The target is adenylate kinase from Verrucomicrobiota: MNQLRSLNIEHVSLAELIRQEISRGSSLGSTVERTLRQESLLSDETSIALARRWFWSRKPDAGFALTGFPATLLQAKVFDEWLDARDENLTGVIAAADSSESLVEHYRTLGLLLEGEALSAA

The starting design is a 68-residue minibinder: LIVYKFPPEEFMRWQGETLNFILMALREEAGVGPGDHEAVERLRRIAERVHRQARRRVEEEMRRRAAQ

The predicted pose of the binder on its target:
Amino acid sequence: MNQLRSLNIEHVSLAELIRQEISRGSSLGSTVERTLRQESLLSDETSIALARRWFWSRKPDAGFALTGFPATLLQAKVFDEWLDARDENLTGVIAAADSSESLVEHYRTLGLLLEGEALSAA
Amino acid sequence: LIVYKFPPEEFMRWQGETLNFILMALREEAGVGPGDHEAVERLRRIAERVHRQARRRVEEEMRRRAAQ
């Protein structure tokens, strides 16, 4: 169970957004399904499009834990713009061991990086 | 990467529950099941540290809103 509905906080992953978009049968969903069948990585543009639908459909006062997005510095800068447009602030970010250094440094520079050991496969 | 946003009032009212939420998210990201006691305990200590940092940020946000 990945949702904490009693706390007005949702757990969201890019993987779940992908499944929802494919299920919706949209042109974006067809593009994503084709890309994944070819075992190709999603482009920044495609990942942003998936996250954009979720972000703008949610209520601004709702909390979240988000995984799988942003995955690149470009994605993070776009996400920053959406948060600014809604006057929202993140509480913080936890890096995994395989997170991009540029992405981690971005959040460290913003003062959002929460200290913790890198997450590893147990 | 795990990105968190906590509604300040919910965080402060339900601190035990938000700690558990942080721990659950860390466990899912790390692929740690409840039976791996050593790994769960390691992640619990991380979650407690993260929760303290998050609380500090939430308190700052609440002070900023009160000053407006």

The site is a largely hydrophobic stretch of target strands, flanked by loops and helices. Binder residues 2 to 5 form a strand that makes backbone hydrogen bonds with target Phe64, Leu66, Thr91, Gly92 and Ile94, while the binder's helices cover the neighbouring surface. Every structure and binding effect described here is computed, not measured. Mutations always refer to the binder.

The first variant combines Glu17Asp and Glu28Arg in the second helix, where Glu17 rests on target Leu7 and Glu28 hydrogen-bonds to target His11. Predicted binding is unchanged, and the starting design stays. Asp17 keeps its contact while Arg28 only grazes the histidine, suggesting that the hydrogen bond is dispensable.

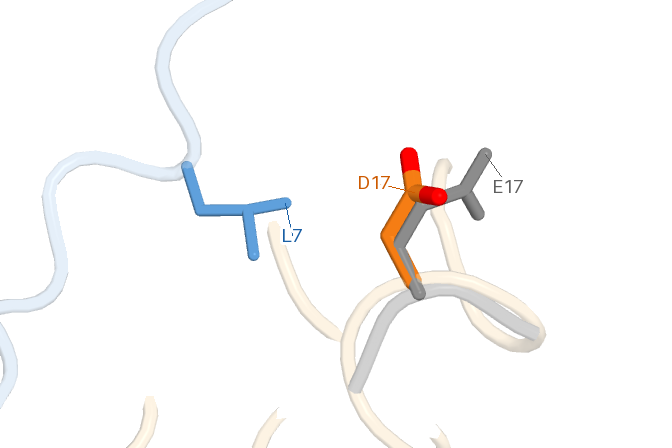
Glu17Asp beside target Leu7, with the old side chain gray, the new one orange and the target blue. The close-ups each come from a single predicted structure, whose polar contacts are dashed; only those that persist from model to model count as bonds in the text.

Arg49Ala and Gln53Val alter the third helix. Arg49 skims target residues 115 to 117, and Gln53 touches target Leu114 and bonds to the Glu115 backbone. The result is a predicted loss. Ala49 meets target Ala118, and Val53 retains the leucine contact but cannot form the side-chain hydrogen bond, one possible cause.

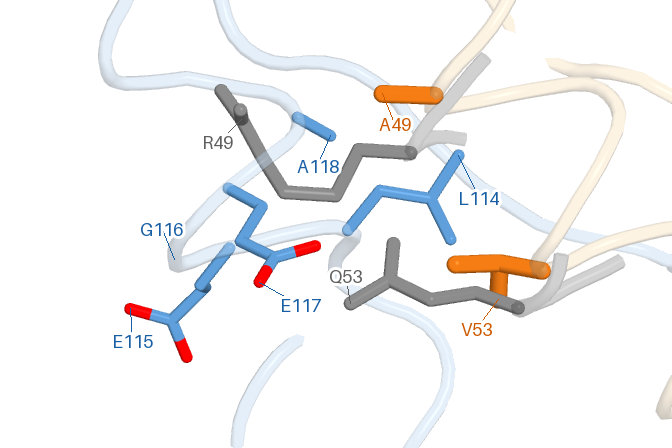
Arg49Ala and Gln53Val near target Leu114, Glu115 and Ala118.

Tyr4Gln replaces a strand residue lying on target Ala65 and Ile94, while Ala30Tyr changes one with no lasting contact. Predicted binding holds level. Gln4 gives up the ring's packing but keeps the backbone hydrogen bonds, which may matter more, and Tyr30 hardly reaches the target.

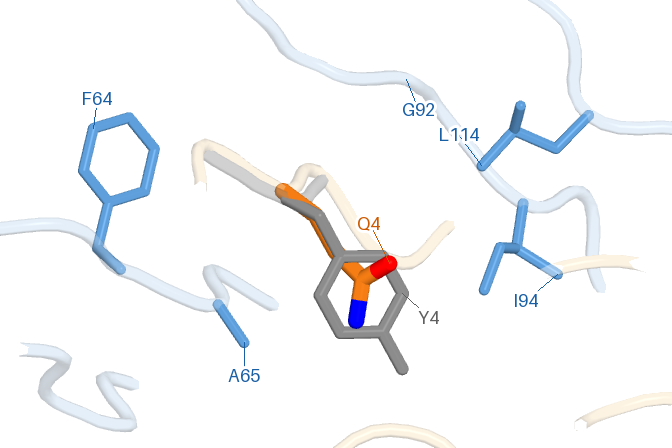
Tyr4Gln near target Ala65, Gly92 and Ile94.

Ile46Val shortens a third-helix side chain that touches target Glu117. The prediction scarcely moves. Valine meets target Glu115 instead, so the extra carbon seems unimportant.

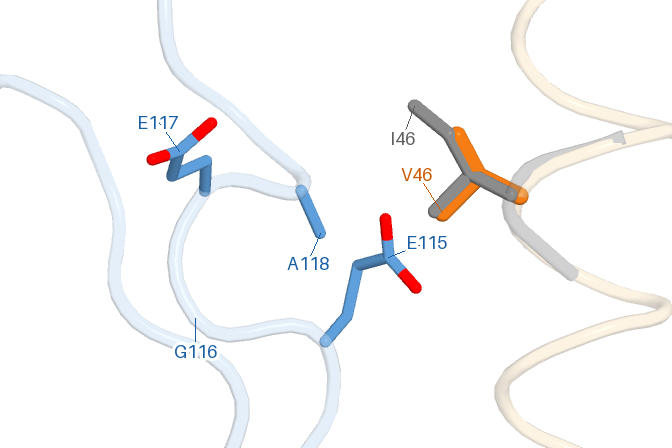
Ile46Val near target Glu115 and Glu117.

Next come Glu10Thr, at a contact with target Leu7, and Leu26Val, at a contact with target Ile94 and Leu119. The pair is neutral for predicted binding. Both leucine contacts persist, and new packing elsewhere may offset the lost isoleucine contact.

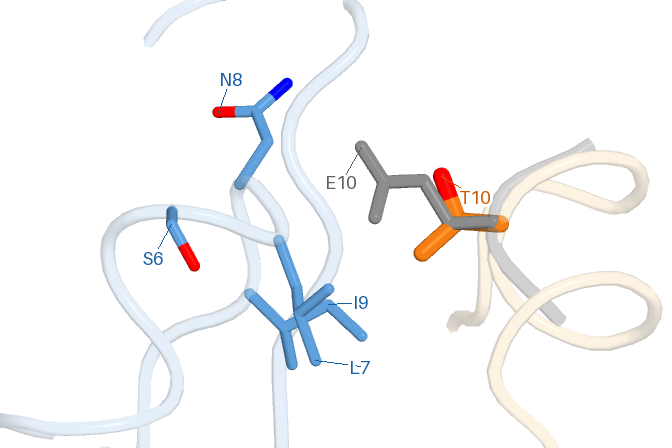
Glu10Thr beside target Leu7 and Asn8.

Asn20Glu and Ala25Leu change two second-helix residues that lack any steady contact. Predicted binding is stronger, and this becomes the best design so far. Glu20 remains off the interface, whereas Leu25 reaches target His11, Ala65 and Ile94. Filling a hydrophobic gap is the likely reason, though neither mutation is tested alone.

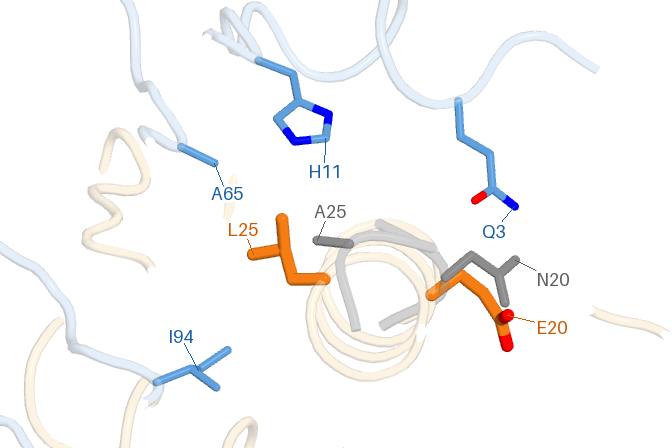
Asn20Glu and Ala25Leu with target Gln3, His11, Ala65 and Ile94.

On this new background, Leu1Trp and Leu26Trp enlarge two leucines. The first sits against target Val93, Leu103 and Tyr107, the second against target Ile94 and Leu119. A large predicted loss follows. No reliable bound structure emerges, so contacts cannot explain it, although one or both rings may be too bulky.

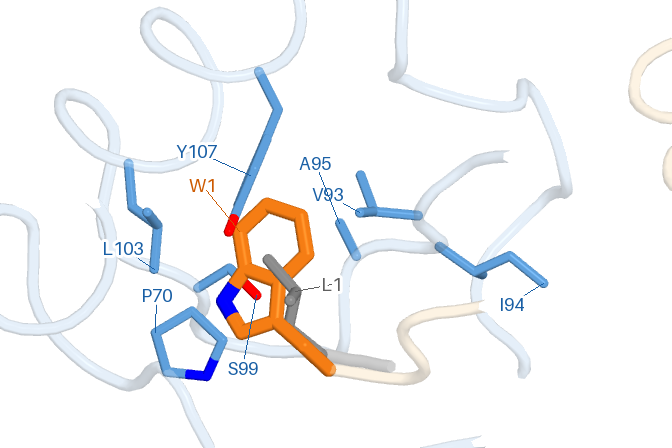
Leu1Trp with target Val93, Leu103 and Tyr107.

Glu17Leu changes a contact with target Leu7, and Glu20Pro a position off the interface. Predicted binding is weaker. Leu17 touches target Gln3 and Leu7, but binder Leu25 leaves target Ile94. Proline lacks the backbone hydrogen that a helix uses for bonding and may distort this one.

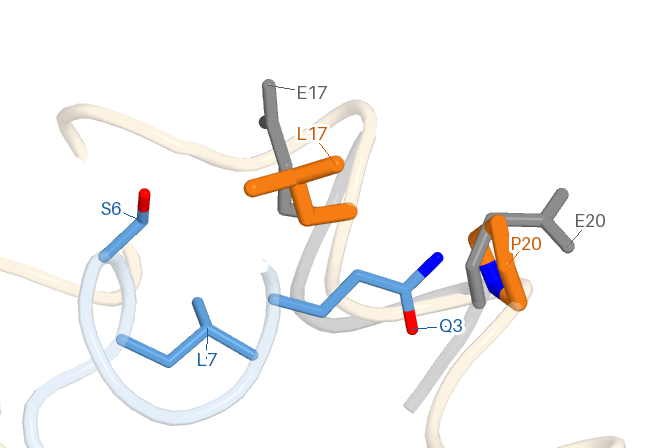
Glu17Leu and Glu20Pro near target Gln3 and Leu7.

Lys5Gly removes a strand side chain that lies on target Phe64 and forms a salt bridge with target Glu88, near the like charge of target Arg58. This brings a predicted loss. Only the backbone hydrogen bond survives. The missing packing and charge pair probably contribute, as may glycine's flexibility.

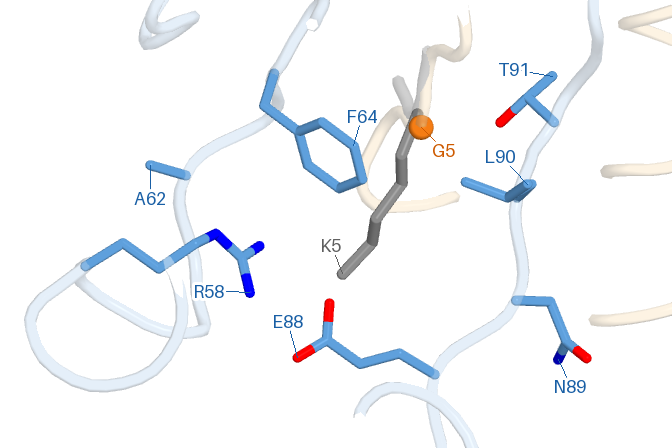
Lys5Gly among target Arg58, Phe64 and Glu88.

Val3Tyr is paired with Glu17Trp. Val3 points from the strand into a pocket of target Leu66, Pro70, Phe79, Leu90 and Tyr107, while Glu17 touches target Leu7. Predicted binding is far weaker. Tyr3 adds target Phe69 and Val93 and a hydrogen bond to the Pro70 backbone, and Trp17 shifts to target Gln3. The pocket may be overfilled, though either mutation could be responsible.

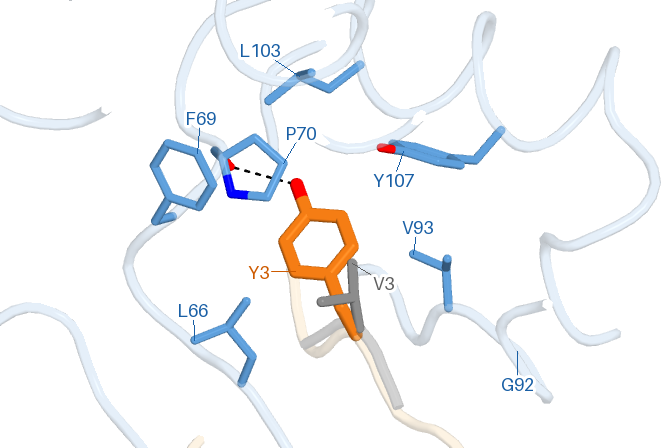
Val3Tyr among target Leu66, Phe69, Pro70 and Tyr107.

Tyr4Gln returns, now with Glu17Asn. Here Tyr4 covers target Ala65 and residues 91 to 94, and Glu17 still meets target Leu7. There is no appreciable predicted change. Asn17 keeps its contact and Gln4 its backbone bonds, again suggesting that the ring is optional.

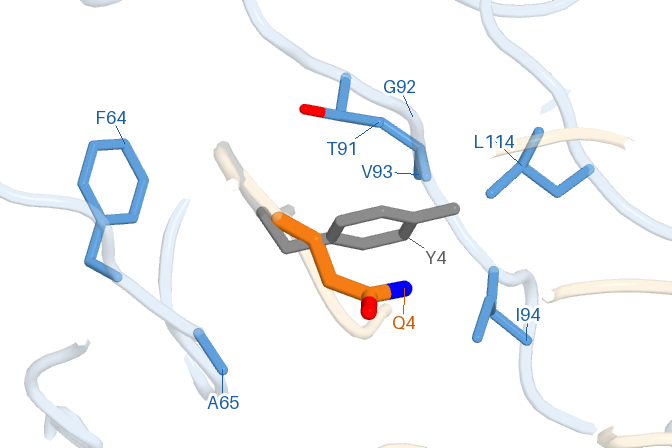
Tyr4Gln beside target Ala65, Thr91 and Gly92.

Val3Trp changes only the valine in the pocket around target Leu66, Phe79 and Leu90. The predicted loss is large. Tryptophan additionally reaches target Phe69, Val93 and Leu103 and hydrogen-bonds to target Tyr107. More contacts need not mean a better fit: a large ring probably strains this pocket.

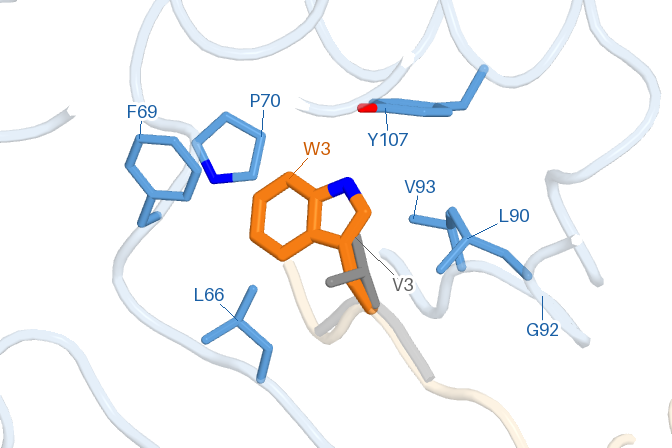
Val3Trp among target Phe69, Leu90 and Tyr107.

Leu1Lys and Glu17Met replace the leucine against target Val93, Leu103 and Tyr107 and the glutamate on target Leu7. Predicted binding stays about the same. Lys1 keeps the first two contacts and bonds to the target Pro70 backbone, its long carbon chain perhaps standing in for leucine. Met17 touches target Gln3 and Leu7.

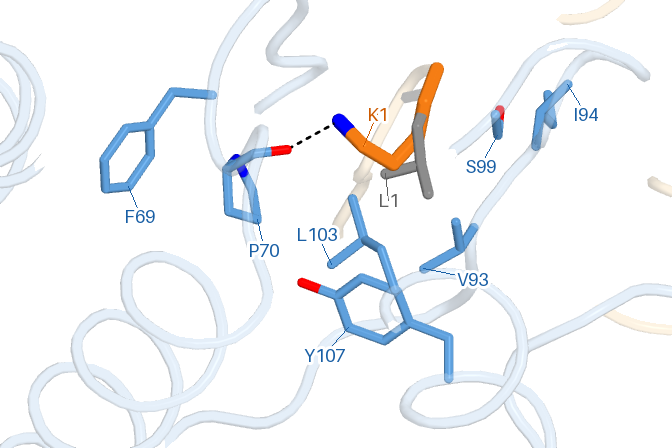
Leu1Lys near target Pro70, Val93 and Leu103.

Val3Ala trims the pocket valine, and Trp14Asn replaces a loop residue lying on target Leu7. Together they give a predicted gain, and both enter the best design so far. Ala3 keeps its backbone bond but packs only against target Leu90, while Asn14 retains the loop contact. A small residue may let the strand settle more easily, consistent with the aromatic results, but Asn14 could also account for the gain.

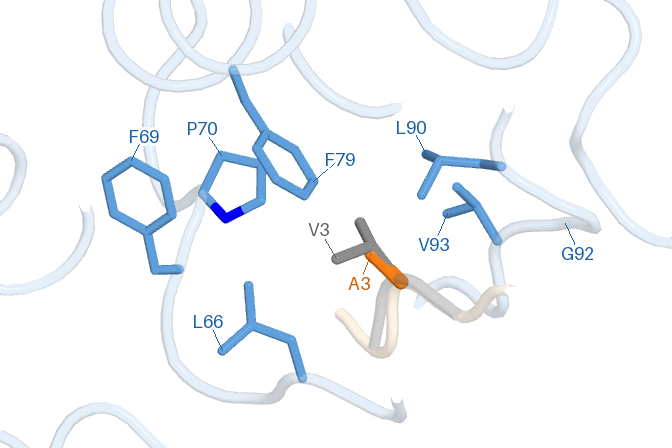
Val3Ala among target Leu66, Phe79 and Leu90.

Pro7Asp alters the loop after the strand, where proline touches target Asn8, Ile9 and Gly63. Predicted binding strengthens, and the mutation is carried forward. Asp7 itself only brushes target Asp61 and Gly63, but binder Lys5 gains a salt bridge to that aspartate and no longer lies close to target Arg58. The benefit may therefore be indirect, with a freer loop allowing better charge pairing.

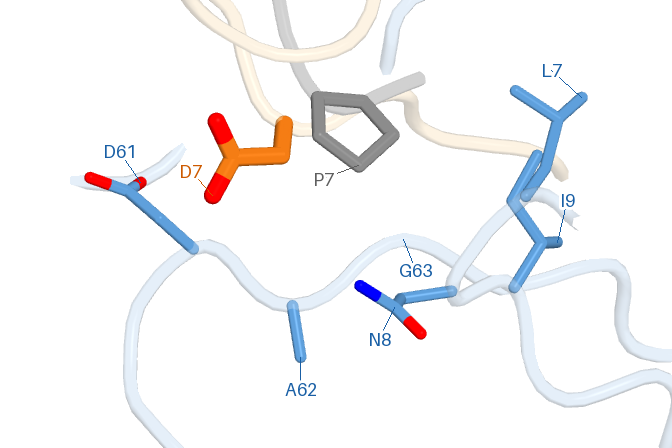
Pro7Asp near target Asn8, Ile9, Asp61 and Gly63.

Ala3Phe and Tyr4Phe change adjacent strand residues, the first touching target Leu90 and the second target Ala65 and residues 91 to 94. The variant shows a predicted loss. Phe3 contacts much of the pocket, Phe4 packs much as tyrosine does, and binder Lys5 loses its bridge to target Asp61. Crowding at position 3 is again the likelier explanation.

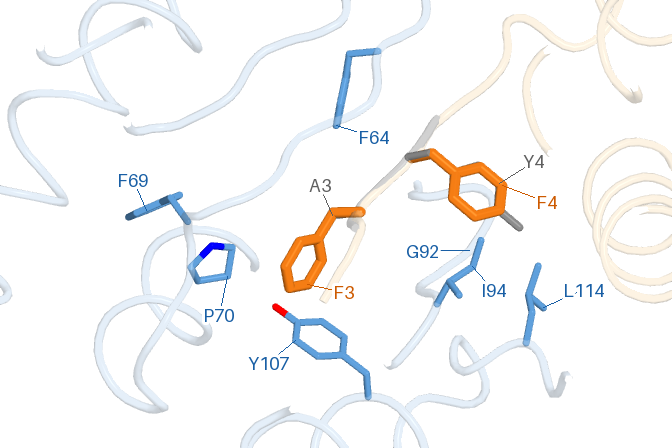
Ala3Phe and Tyr4Phe with target Phe69, Pro70, Ile94 and Tyr107.

Tyr4Val removes the same tyrosine ring from the target strands, and Glu28Asp shortens the hydrogen-bond partner of target His11. Predicted binding is essentially unaltered, so neither is kept. Val4 preserves the backbone bonds and Asp28 scarcely reaches the histidine, in line with the earlier tolerance at both positions.

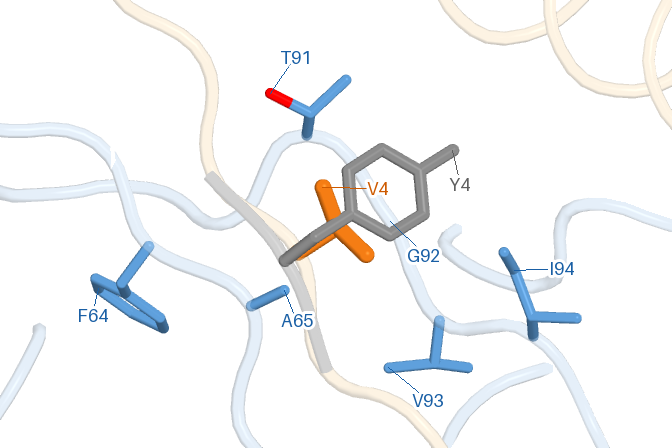
Tyr4Val beside target Ala65, Thr91, Gly92 and Ile94.

The best design overall carries Val3Ala, Pro7Asp, Trp14Asn, Asn20Glu and Ala25Leu. Its interface is confidently modelled, and its predicted binding is far stronger than that of the starting design.

Its sequence is: LIAYKFDPEEFMRNQGETLEFILMLLREEAGVGPGDHEAVERLRRIAERVHRQARRRVEEEMRRRAAQ

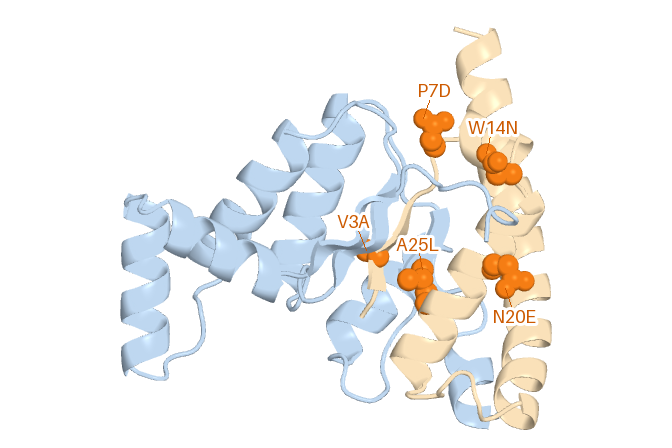
The final complex, with the target pale blue, the binder pale orange and side chains that differ from the start as orange spheres.

Against this target, the predictions favor a binder strand at positions 2 to 5 held by backbone hydrogen bonds. Position 3 does best with a small side chain, position 4 accepts glutamine or valine in place of tyrosine, and position 5 suits a lysine that can pair with target Asp61 and Glu88. Aspartate is preferred to proline at position 7. From the second helix, hydrophobic residues at 21, 25 and 26 cover the patch around target Ala65 and Ile94, while binder positions 17 and 28 tolerate some variety.

The predictions argue against aromatic residues at position 3 and glycine at 5. On the less certain evidence of paired mutations, they also discourage tryptophans at 1 and 26, proline within the second helix, and replacing Arg49 and Gln53 with small nonpolar residues.